# Sequential Optimisation of an Antibody Fv against an AbiEii/AbiGii Toxin Family Protein

The target was a nucleotidyl transferase AbiEii/AbiGii toxin family protein from the Terrabacteria group.

Target sequence: ECLVGVPAAVAVPCMTIPWQIAQKLHAVTAVLEEPKVNDRAHDLVDLQLLEGLLLDADLMPTRSACIAIFEARAQHPWPPRVATLPHWPLIYAGALEGLDHLELARTVDAAAQAVQRFVARIDRATKR

Starting antibody Fv, VH and VL, each chain numbered sequentially from its first residue: VH: QVQLKQSDAELVKPGASVKISCKASGYISDNPRIHWVKQKPEQGLDWIGYIVIGDGDTKYNEKFKDKVTLTADKSSSTASMHLNSLTSEDSAVYFCKRRVSFRYYWGQGTTLTVSS VL: DILMTQSHKFMSTSVGDRVSITCKASQDVSNILAWYQQKPGRSPKVLIYSASNRHTGVPDRFTGSGSGTDFTLTISNVQSEDLTDYFCQQDANGRLTFGVGTKLELK

The two are predicted to dock like this:
């Protein structure tokens, strides 16, 4: 994993940015079976940063990756609803530590709204 | 594409006030952060401060706190820098800049000339 | 404020050479440091972000290194278009400070 702001975990080939967005969108919007709870609020930070890397880019590759990932996983549909959970504010605040220099939403609810808008932009992508 | 477009060059008299604007386009987040930077000819860059367009939050370099007032208009996505009581020391090129994730965007610069 | 010091205001080099420009922060800025190139009358152009990452479109001959307080921009195989001004910027505390710059000149 070679993305800026995402720590390297193992020596693996870098995933493309569209693929990373699709994986994180699926993970952060997953509804898990009890007793598991979705703890992925930090992906909202990553998704805001990844959107910033694609501001001038064609989003068709990202849309294709999202559809492929959501279909392959077959757990919930594309496009997802980006909702927050009651325990997420603390997780999100922790994920923001050391990132004061970046243009990031300050609350988890604002972050979810920003990522929801990103999902909509991806879903509206068409060939040009 | 993300752009920062600044207002045109200004020629003003000492003692006057001036407004320099910076319009952000191409990607509108809820809270764009616009930094302002001063550069005198053949000199380094001085950070003036920033304003967040959405909520109006500001931070100033103490050196400029009595000289500069930063404002923003969310509907036009425009940040403005107001300089008061102009002297020849205020003659410079003023830049706005924005950082989105790991992309850096600079306005084209606005030249201010304060001449008697 | 965090002071950014570039020890050489001018550096002489030749086309094809390797040159290293240094920047020292008065406090630990982690890797939150950028390098800029600026040509006369132009806006600064970012070369390196997060101390070591090349910005999109920047040639491979530009390399950033360092962390904490000591940072280096290295230009390998200097080209004639590289003979201009370079400065660092930190953003670790939300208050930008800039090095005064190093002008790279033909020997």
């Amino acid at each position: 994993e070679c993305l800026v702001g995402v720590p390297a975990a193992v020596a693996v080939p870098c995933m493309t940015i569209p693929w990373q967005i699709a994986q994180k969108l699926h993970a952060v919007t997953a509804v898990l079976e009890e007793p598991k709870v979705n703890d992925r609020a930090h992906d909202l930070v990553d998704l805001q940063l990844l959107e910033g890397l694609l501001l001038d880019a064609d989003l068709m590759p990202t849309r294709s990756a999202c559809i492929a990932i959501f279909e392959a996983r077959a757990q919930h549909p594309w496009p997802p609803r980006v909702a927050t959970l009651p325990h997420w504010p603390l997780i999100y605040a922790g994920a923001l530590e050391g990132l004061d220099h970046l243009e990031l939403a300050r609350t988890v609810d604002a972050a979810a709204q920003a990522v929801q808008r990103f999902v909509a932009r991806i879903d509206r992508a068409t060939k040009r | 594409q993300v752009q920062l477009k600044q207002s045109d060059a200004e020629l003003v008299k000492p003692g006057a006030s001036v407004k320099i604007s910076c319009k952000a386009s191409g990607y509108i987040s809820d809270n764009p952060r616009i930094h302002w930077v001063k550069q005198k000819p053949e000199q380094g860059l001085d950070w003036i401060g920033y304003i967040v367009i959405g909520d109006g939050d500001t931070k100033y370099n103490e050196k400029f706190k009595d000289k500069v007032t930063l404002t923003a208009d969310k509907s036009s996505s425009t940040a403005s820098m107001h300089l008061n009581s102009l002297t020849s020391e205020d003659s410079a090129v003023y830049f706005c800049k924005r950082r989105v994730s790991f992309r850096y965007y600079w306005g084209q610069g606005t030249t201010l000339t304060v001449s008697s | 404020d965090i002071l950014m010091t570039q020890s050489h205001k001018f550096m002489s080099t030749s086309v094809g050479d390797r040159v290293s420009i240094t920047c020292k922060a008065s406090q630990d800025v982690s890797n939150i440091l950028a390098w800029y190139q600026q040509k006369p009358g132009r806006s600064p152009k970012v070369l390196i972000y997060s101390a070591s990452n090349r910005h999109t479109g920047v040639p491979d001959r530009f390399t950033g290194s360092g962390s904490g307080t000591d940072f280096t921009l290295t230009i390998s195989n200097v080209q004639s278009e590289d003979l201009t001004d370079y400065f660092c910027q930190q953003d670790a505390n939300g208050r930008l400070t800039f090095g005064v710059g190093t002008k790279l000149e033909l020997k």

All structures and effects described here were computed by models, and none has been tested by experiment.

## 1. VH P32R

The first mutation, P32R in CDR-H1 of VH, looked like a large step backward in the predictions, and the starting design remained the incumbent. P32 had made only marginal contact with the target's E103. With arginine there, the model could not settle on a placement for the residue against the target. The opposite charges of arginine and E103 might have been expected to attract. A plausible reason for the failure is size, since a long side chain replaced a compact one.

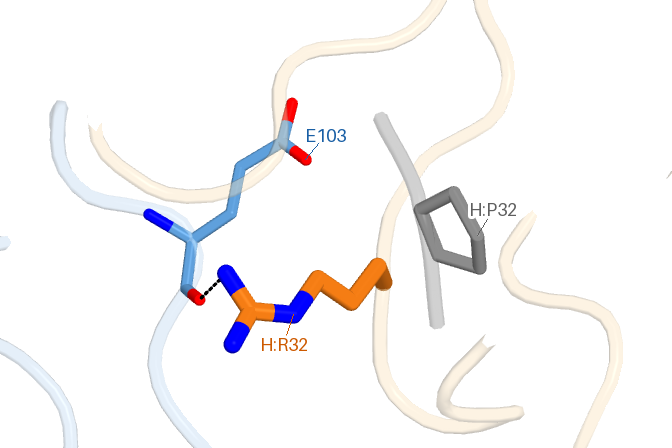
Close-up of VH P32R near the target's E103, with the old side chain in gray, the new one in orange and the target in blue. The close-ups each come from a single predicted structure, whose polar contacts are dashed; only those that persist from model to model count as bonds in the text.

## 2. VH D55R/R98K/S101T

Once the D55R/R98K/S101T variant was considered, binding to the target was expected to decrease greatly relative to the incumbent, which was kept. In the incumbent, D55 in CDR-H2 lay at the edge of contact with the target's R106. In CDR-H3, R98 formed a salt bridge with E103, and the S101 side chain hydrogen-bonded to the backbone of L49 while packing against L49 and G52. None of the three replacements was placed reliably. D55R would bring a positive charge towards R106, which may have contributed, but the round could not separate the mutations.

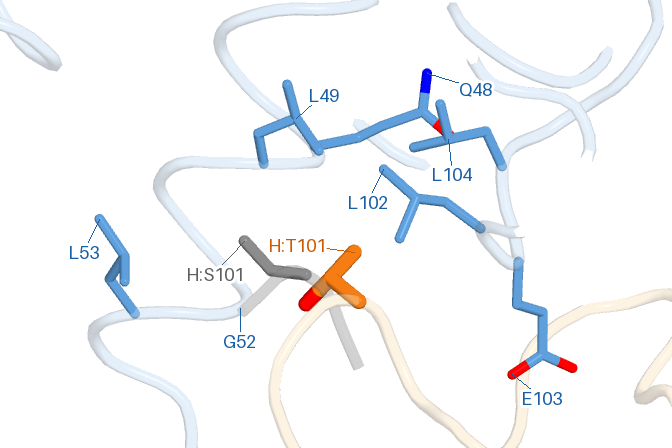
Close-up of VH S101T, with the target's Q48, L49, G52, L53, L102, E103 and L104 drawn.

## 3. VH Y105G

Summed up in a word, Y105G in CDR-H3 was predicted to be worse, and the incumbent stood. Y105 had touched the target's L55 and D56 only lightly, and G105 made no lasting contact. Around it, S101 lost its packing against L49, while R33 gained a hydrogen bond from its own backbone to E103 and R103 came to rest on L55. Glycine removes the whole aromatic side chain, so the loop may have lost internal support as well as a weak contact.

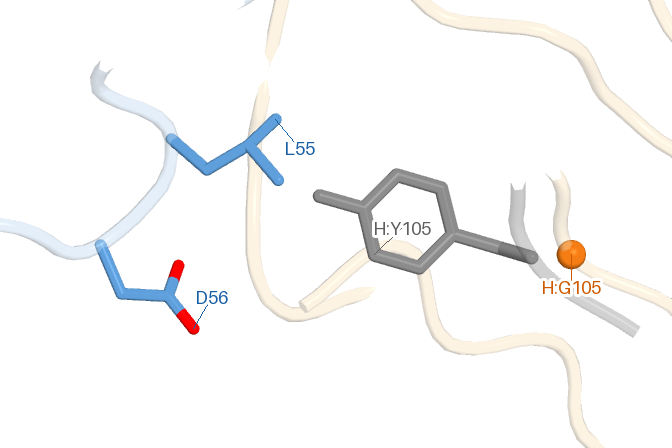
Close-up of VH Y105G, with the target's L55 and D56 drawn.

## 4. VH D30S

In comparison to the incumbent, the binder carrying D30S in CDR-H1 showed no appreciable change in predicted affinity, and the mutation was not carried forward. D30 had formed a salt bridge with the target's R117. Serine, which is short and uncharged, made only slight contact with that residue. The inference is that this salt bridge added little to the predicted binding, perhaps because it sat among stronger contacts.

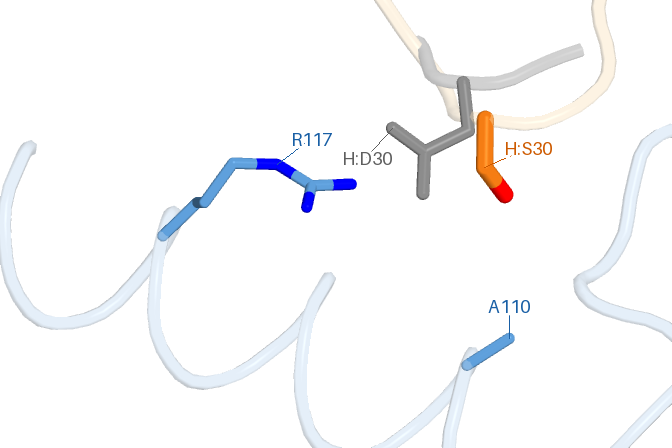
Close-up of VH D30S, with the target's A110 and R117 drawn.

## 5. VH R98I

The R98I variant was predicted to be a far weaker binder than the incumbent, which was retained. R98, in CDR-H3, had paired its positive charge with the negative charge of the target's E103. Isoleucine can offer only a greasy surface there, and the model found no dependable position for it. Because this mutation was made alone, the predicted loss can be assigned to position 98. It probably reflects the missing charge opposite E103.

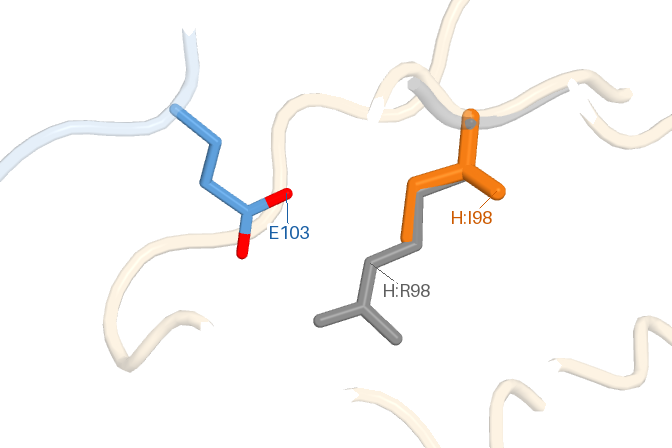
Close-up of VH R98I laid onto the earlier design's pose, with the target's E103 drawn.

## 6. VH D30V

The D30V mutant looked like a wash in the predictions, so the incumbent was unchanged. As in the serine variant, the salt bridge from D30 to the target's R117 disappeared, and V30 only grazed that residue. Elsewhere, the backbone of R33 gained a hydrogen bond to E103, and R98 packed against E103. These gains may have offset the lost charge pair. A polar and a hydrophobic replacement thus gave the same predicted result at this position.

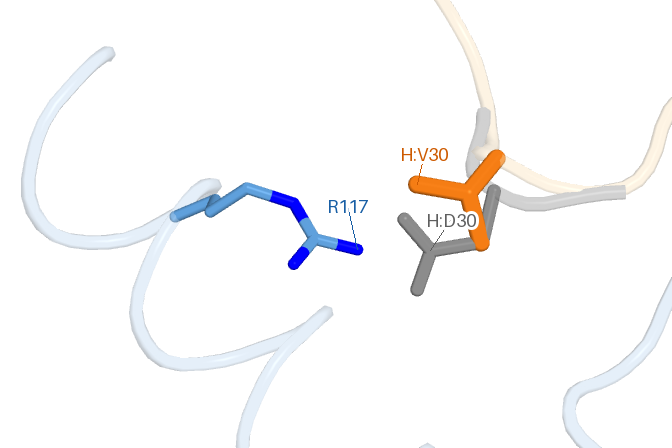
Close-up of VH D30V, with the target's R117 drawn.

## 7. VH D57N

Once the D57N variant was considered, predicted binding was expected to stay about level with the incumbent, and the mutation was not adopted. D57, in CDR-H2, had formed a salt bridge with the target's R106. Asparagine is similar in size but carries no charge, and it kept no stable contact with the target. The salt bridge therefore seems to have been dispensable in the model.

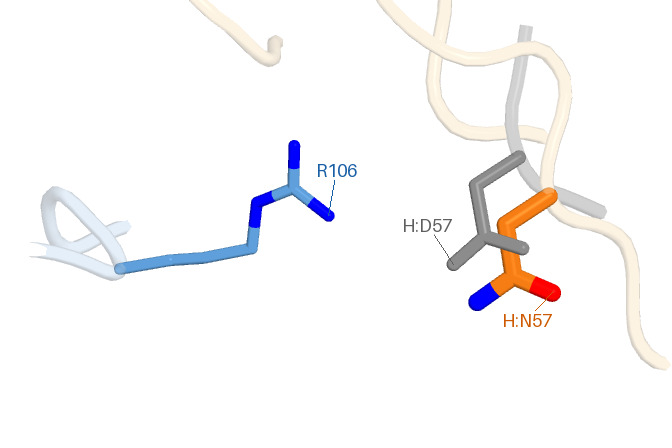
Close-up of VH D57N, with the target's R106 drawn.

## 8. VH F102I

Summed up in a word, F102I in CDR-H3 was predicted to be better, and it became the new incumbent. Both the old phenylalanine and the new isoleucine packed against the target's L53. The surroundings were rearranged: D30 packed against A114, V100 against G52, and the backbone of R33 hydrogen-bonded to E103. In exchange, Y27 lost its hydrogen bond to E51, and S101 lost both its contacts with L49. A smaller hydrophobic side chain may simply have fitted better beside L53.

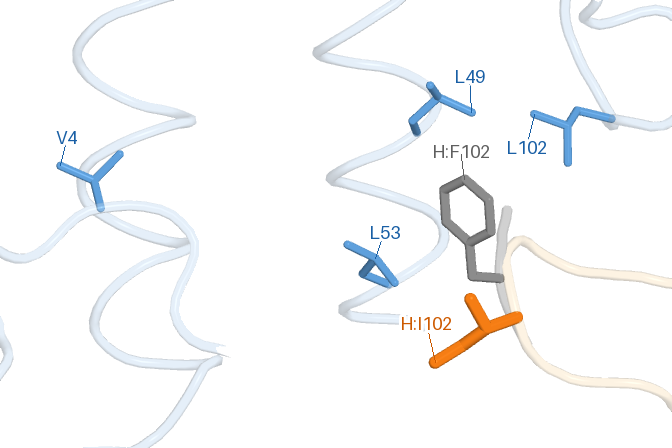
Close-up of VH F102I, with the target's V4, L49, L53 and L102 drawn.

## 9. VH I102E

In comparison to the incumbent, the binder carrying I102E showed a large predicted loss of affinity, and I102 was kept. I102 had packed against the target's L53. Glutamate at the same position was not placed with any certainty. The likely reason is polarity, because a charged side chain gains nothing from a leucine and pays a price for leaving water.

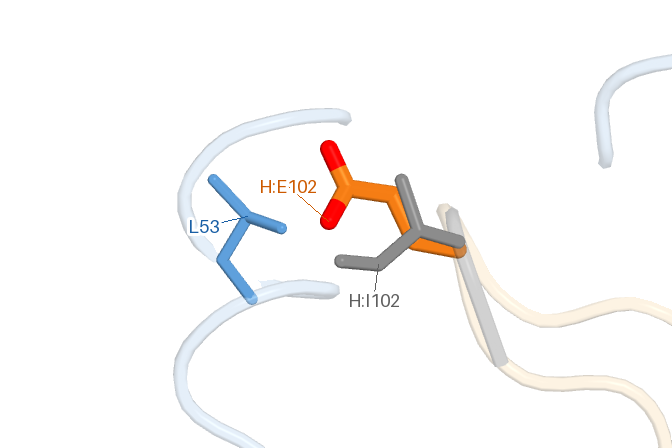
Close-up of VH I102E, with the target's L53 drawn.

## 10. VH R33L/R99N

The R33L/R99N variant was predicted to be a weaker binder than the incumbent, which stayed in place. The R33 side chain had hydrogen-bonded to the backbone of D100, and its own backbone to E103. L33 packed against H101 instead. R99 had packed against L102, whereas N99 just reached E103.

The whole pose also shifted. S29 packed against E103, Y50 packed against H101 and D55 formed a salt bridge with R106, but Q1, D30 and V100 lost contacts with D56, A114 and G52 respectively. Leucine cannot replace the hydrogen bonds of an arginine side chain, which may have mattered, although the two mutations were not separated.

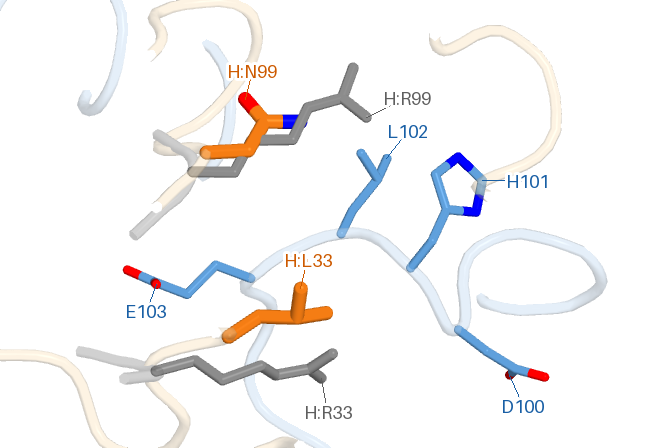
Close-up of VH R33L/R99N, with the target's D100, H101, L102 and E103 drawn.

## 11. VL I32S

The I32S mutant, in CDR-L1 of VL, looked like a large step backward in the predictions, and the incumbent was kept. I32 had packed against the target's H101. No trustworthy placement emerged for the serine. Serine is smaller and more polar than isoleucine, so the hydrophobic contact with the histidine was probably lost.

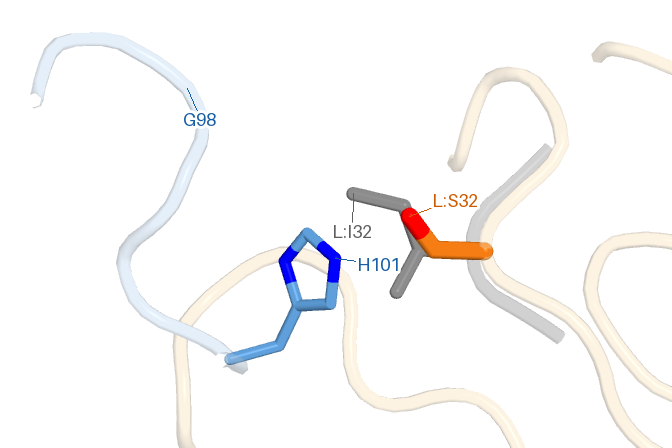
Close-up of VL I32S, with the target's G98 and H101 drawn.

## 12. VL D91N

Once the D91N variant was considered, binding was expected to decrease relative to the incumbent, which remained unchanged. D91 lies in CDR-L3 and had packed against the target's H101. N91 did the same, with a side chain of similar size but no charge. The contacts therefore do not explain the predicted loss.

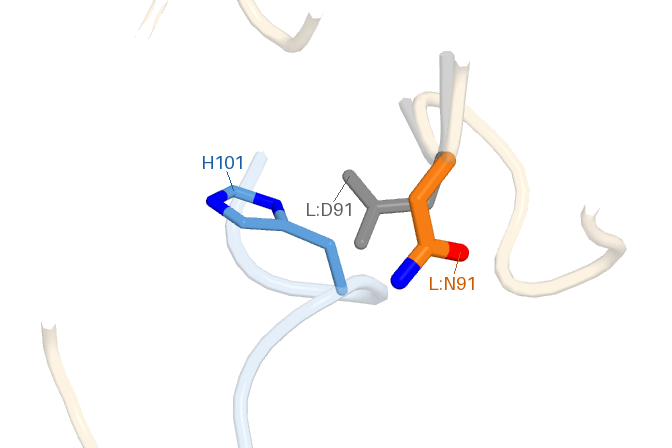
Close-up of VL D91N, with the target's H101 drawn.

## 13. VH R33Q/Y105L

Summed up in a word, R33Q/Y105L was predicted to be much worse, and neither mutation was kept. Q33 retained the backbone hydrogen bond to the target's E103 but lost the side-chain hydrogen bond to the backbone of D100. Y105 had only brushed L55, and L105 had no settled contact. Contacts from Q1 to D56, D30 to A114 and S101 to L53 were also lost. Glutamine is shorter than arginine and uncharged, which may account for part of the effect, but the share of each mutation is unknown.

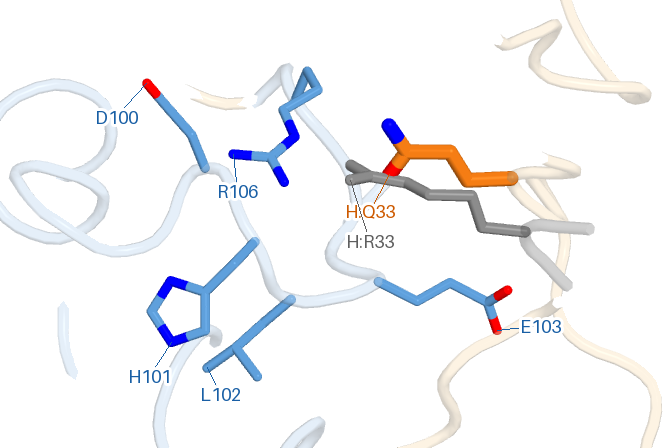
Close-up of VH R33Q, with the target's D100, H101, L102, E103 and R106 drawn.

## 14. VH Y104F/VL D91S

In comparison to the incumbent, the binder carrying VH Y104F and VL D91S showed a predicted gain in affinity, and both mutations were carried forward. Position 104, in CDR-H3, had no steady contact with the target before or after the change. In CDR-L3, D91 had packed against H101, while the smaller S91 met it only lightly. The contacts do not account for the gain, nor do they show which mutation was responsible.

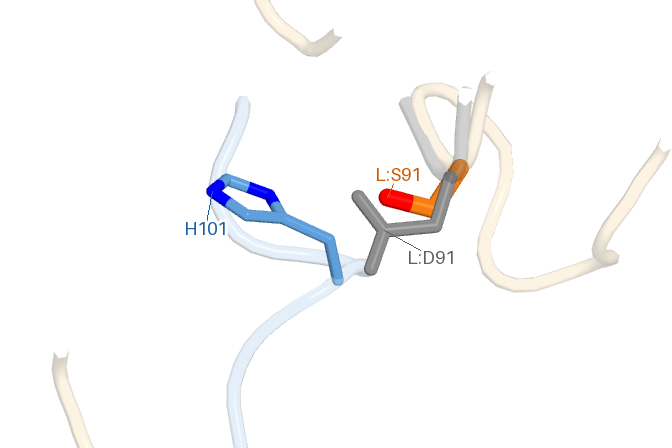
Close-up of VL D91S, with the target's H101 drawn.

## 15. VH P32A

The P32A variant was predicted to be a stronger binder than the incumbent, and it took its place. A32, like P32, made only marginal contact with the target's E103. The gains lay nearby: N31 packed against L104 and A105, and R98 added packing against E103. Alanine is small and lacks proline's rigid ring, which may have let the loop settle more closely on the target.

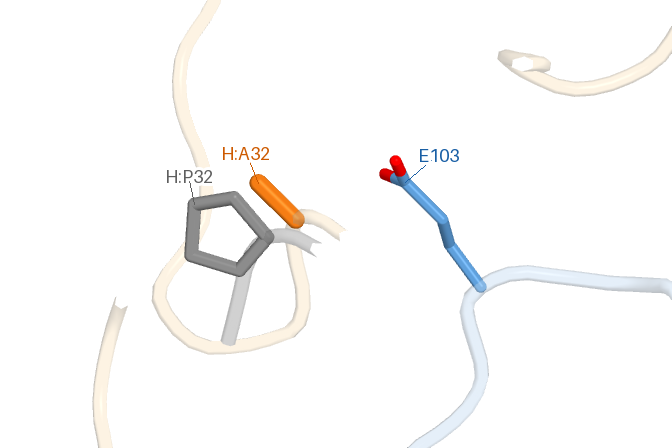
Close-up of VH P32A, with the target's E103 drawn.

## 16. VH S101Q/I102T/Y105F

The S101Q/I102T/Y105F mutant, with all its changes in CDR-H3, looked like an improvement in the predictions and became the incumbent. S101 had packed against the target's G52 and L53. Q101 kept both contacts, added L49, and hydrogen-bonded through its side chain to the backbone of L49. T102 made less contact with L53 than I102 had, and F105 gave up the faint touch of Y105 on L55. The longer, polar glutamine is a reasonable source of the gain, but the mutations were not tested apart.

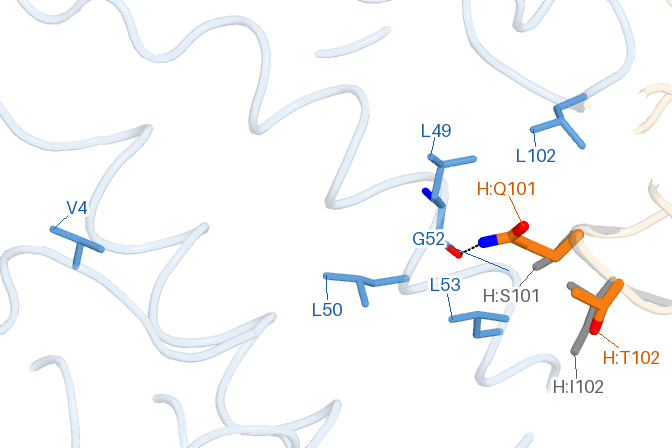
Close-up of VH S101Q/I102T, with the target's V4, L49, L50, G52, L53 and L102 drawn.

## 17. VH R99S/VL N93Y/VL G94D

Once the variant with VH R99S, VL N93Y and VL G94D was considered, binding was expected to decrease greatly, and the incumbent was retained. R99 had packed against the target's L102. N93 had made slight contact with D100, and G94 with D100 and H101. None of the replacements found a convincing position. Serine is too short to replace arginine's packing, and G94D brings a negative charge near D100, but the cause cannot be isolated.

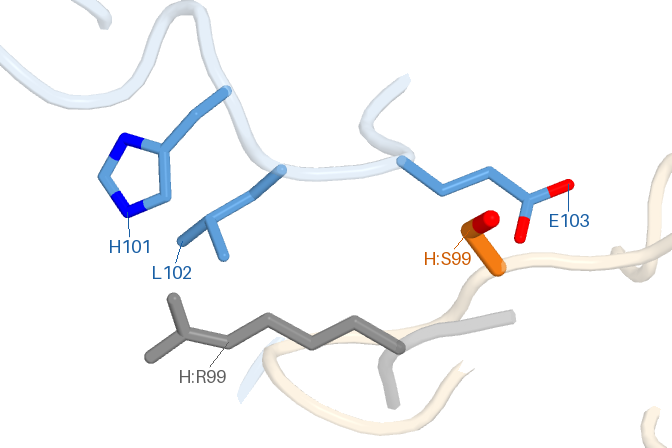
Close-up of VH R99S, with the target's H101, L102 and E103 drawn.

## The final design

The overall best was the incumbent from round 16. It carried P32A, S101Q, F102T, Y104F and Y105F in VH and D91S in VL, and was predicted to bind far more strongly than the starting design.

Final design: VH: QVQLKQSDAELVKPGASVKISCKASGYISDNARIHWVKQKPEQGLDWIGYIVIGDGDTKYNEKFKDKVTLTADKSSSTASMHLNSLTSEDSAVYFCKRRVQTRFFWGQGTTLTVSS VL: DILMTQSHKFMSTSVGDRVSITCKASQDVSNILAWYQQKPGRSPKVLIYSASNRHTGVPDRFTGSGSGTDFTLTISNVQSEDLTDYFCQQSANGRLTFGVGTKLELK

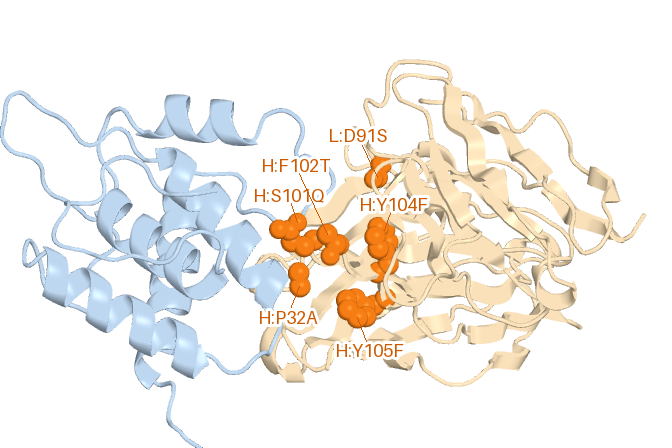
The whole final complex, with the target in pale blue, the binder in pale orange and the side chains that differ from the start as orange spheres.

## What this target wants from a binder

The predictions favor an arginine at VH 98, facing the target's E103. Isoleucine alone was costly there, and lysine was tried only in a failed combination. They also favor a hydrophobic residue at VL 32 against H101, where serine failed.

VH 102, beside L53, favors an uncharged side chain smaller than phenylalanine. Isoleucine improved the prediction, threonine was accepted within a better combination, and glutamate should be avoided. At VH 101, glutamine is promising for its contacts with L49, G52 and L53, though it was never tested alone. VH 32 favors a small alanine over a bulky arginine.

Other lessons are less certain. Arginines at VH 33 and VH 99 are best kept, since every replacement appeared in a losing combination. VH 105 seems to need an aromatic ring: glycine alone was worse, leucine fell in a losing pair, and phenylalanine in a winning set. VL 91 remains unresolved, because asparagine alone was worse while serine came with a gain shared with Y104F.

Finally, a salt bridge is not valuable merely because it is present. Those from VH D30 to R117 and VH D57 to R106 could each be removed from the starting design with little predicted effect, whereas losing the one to E103 was severe.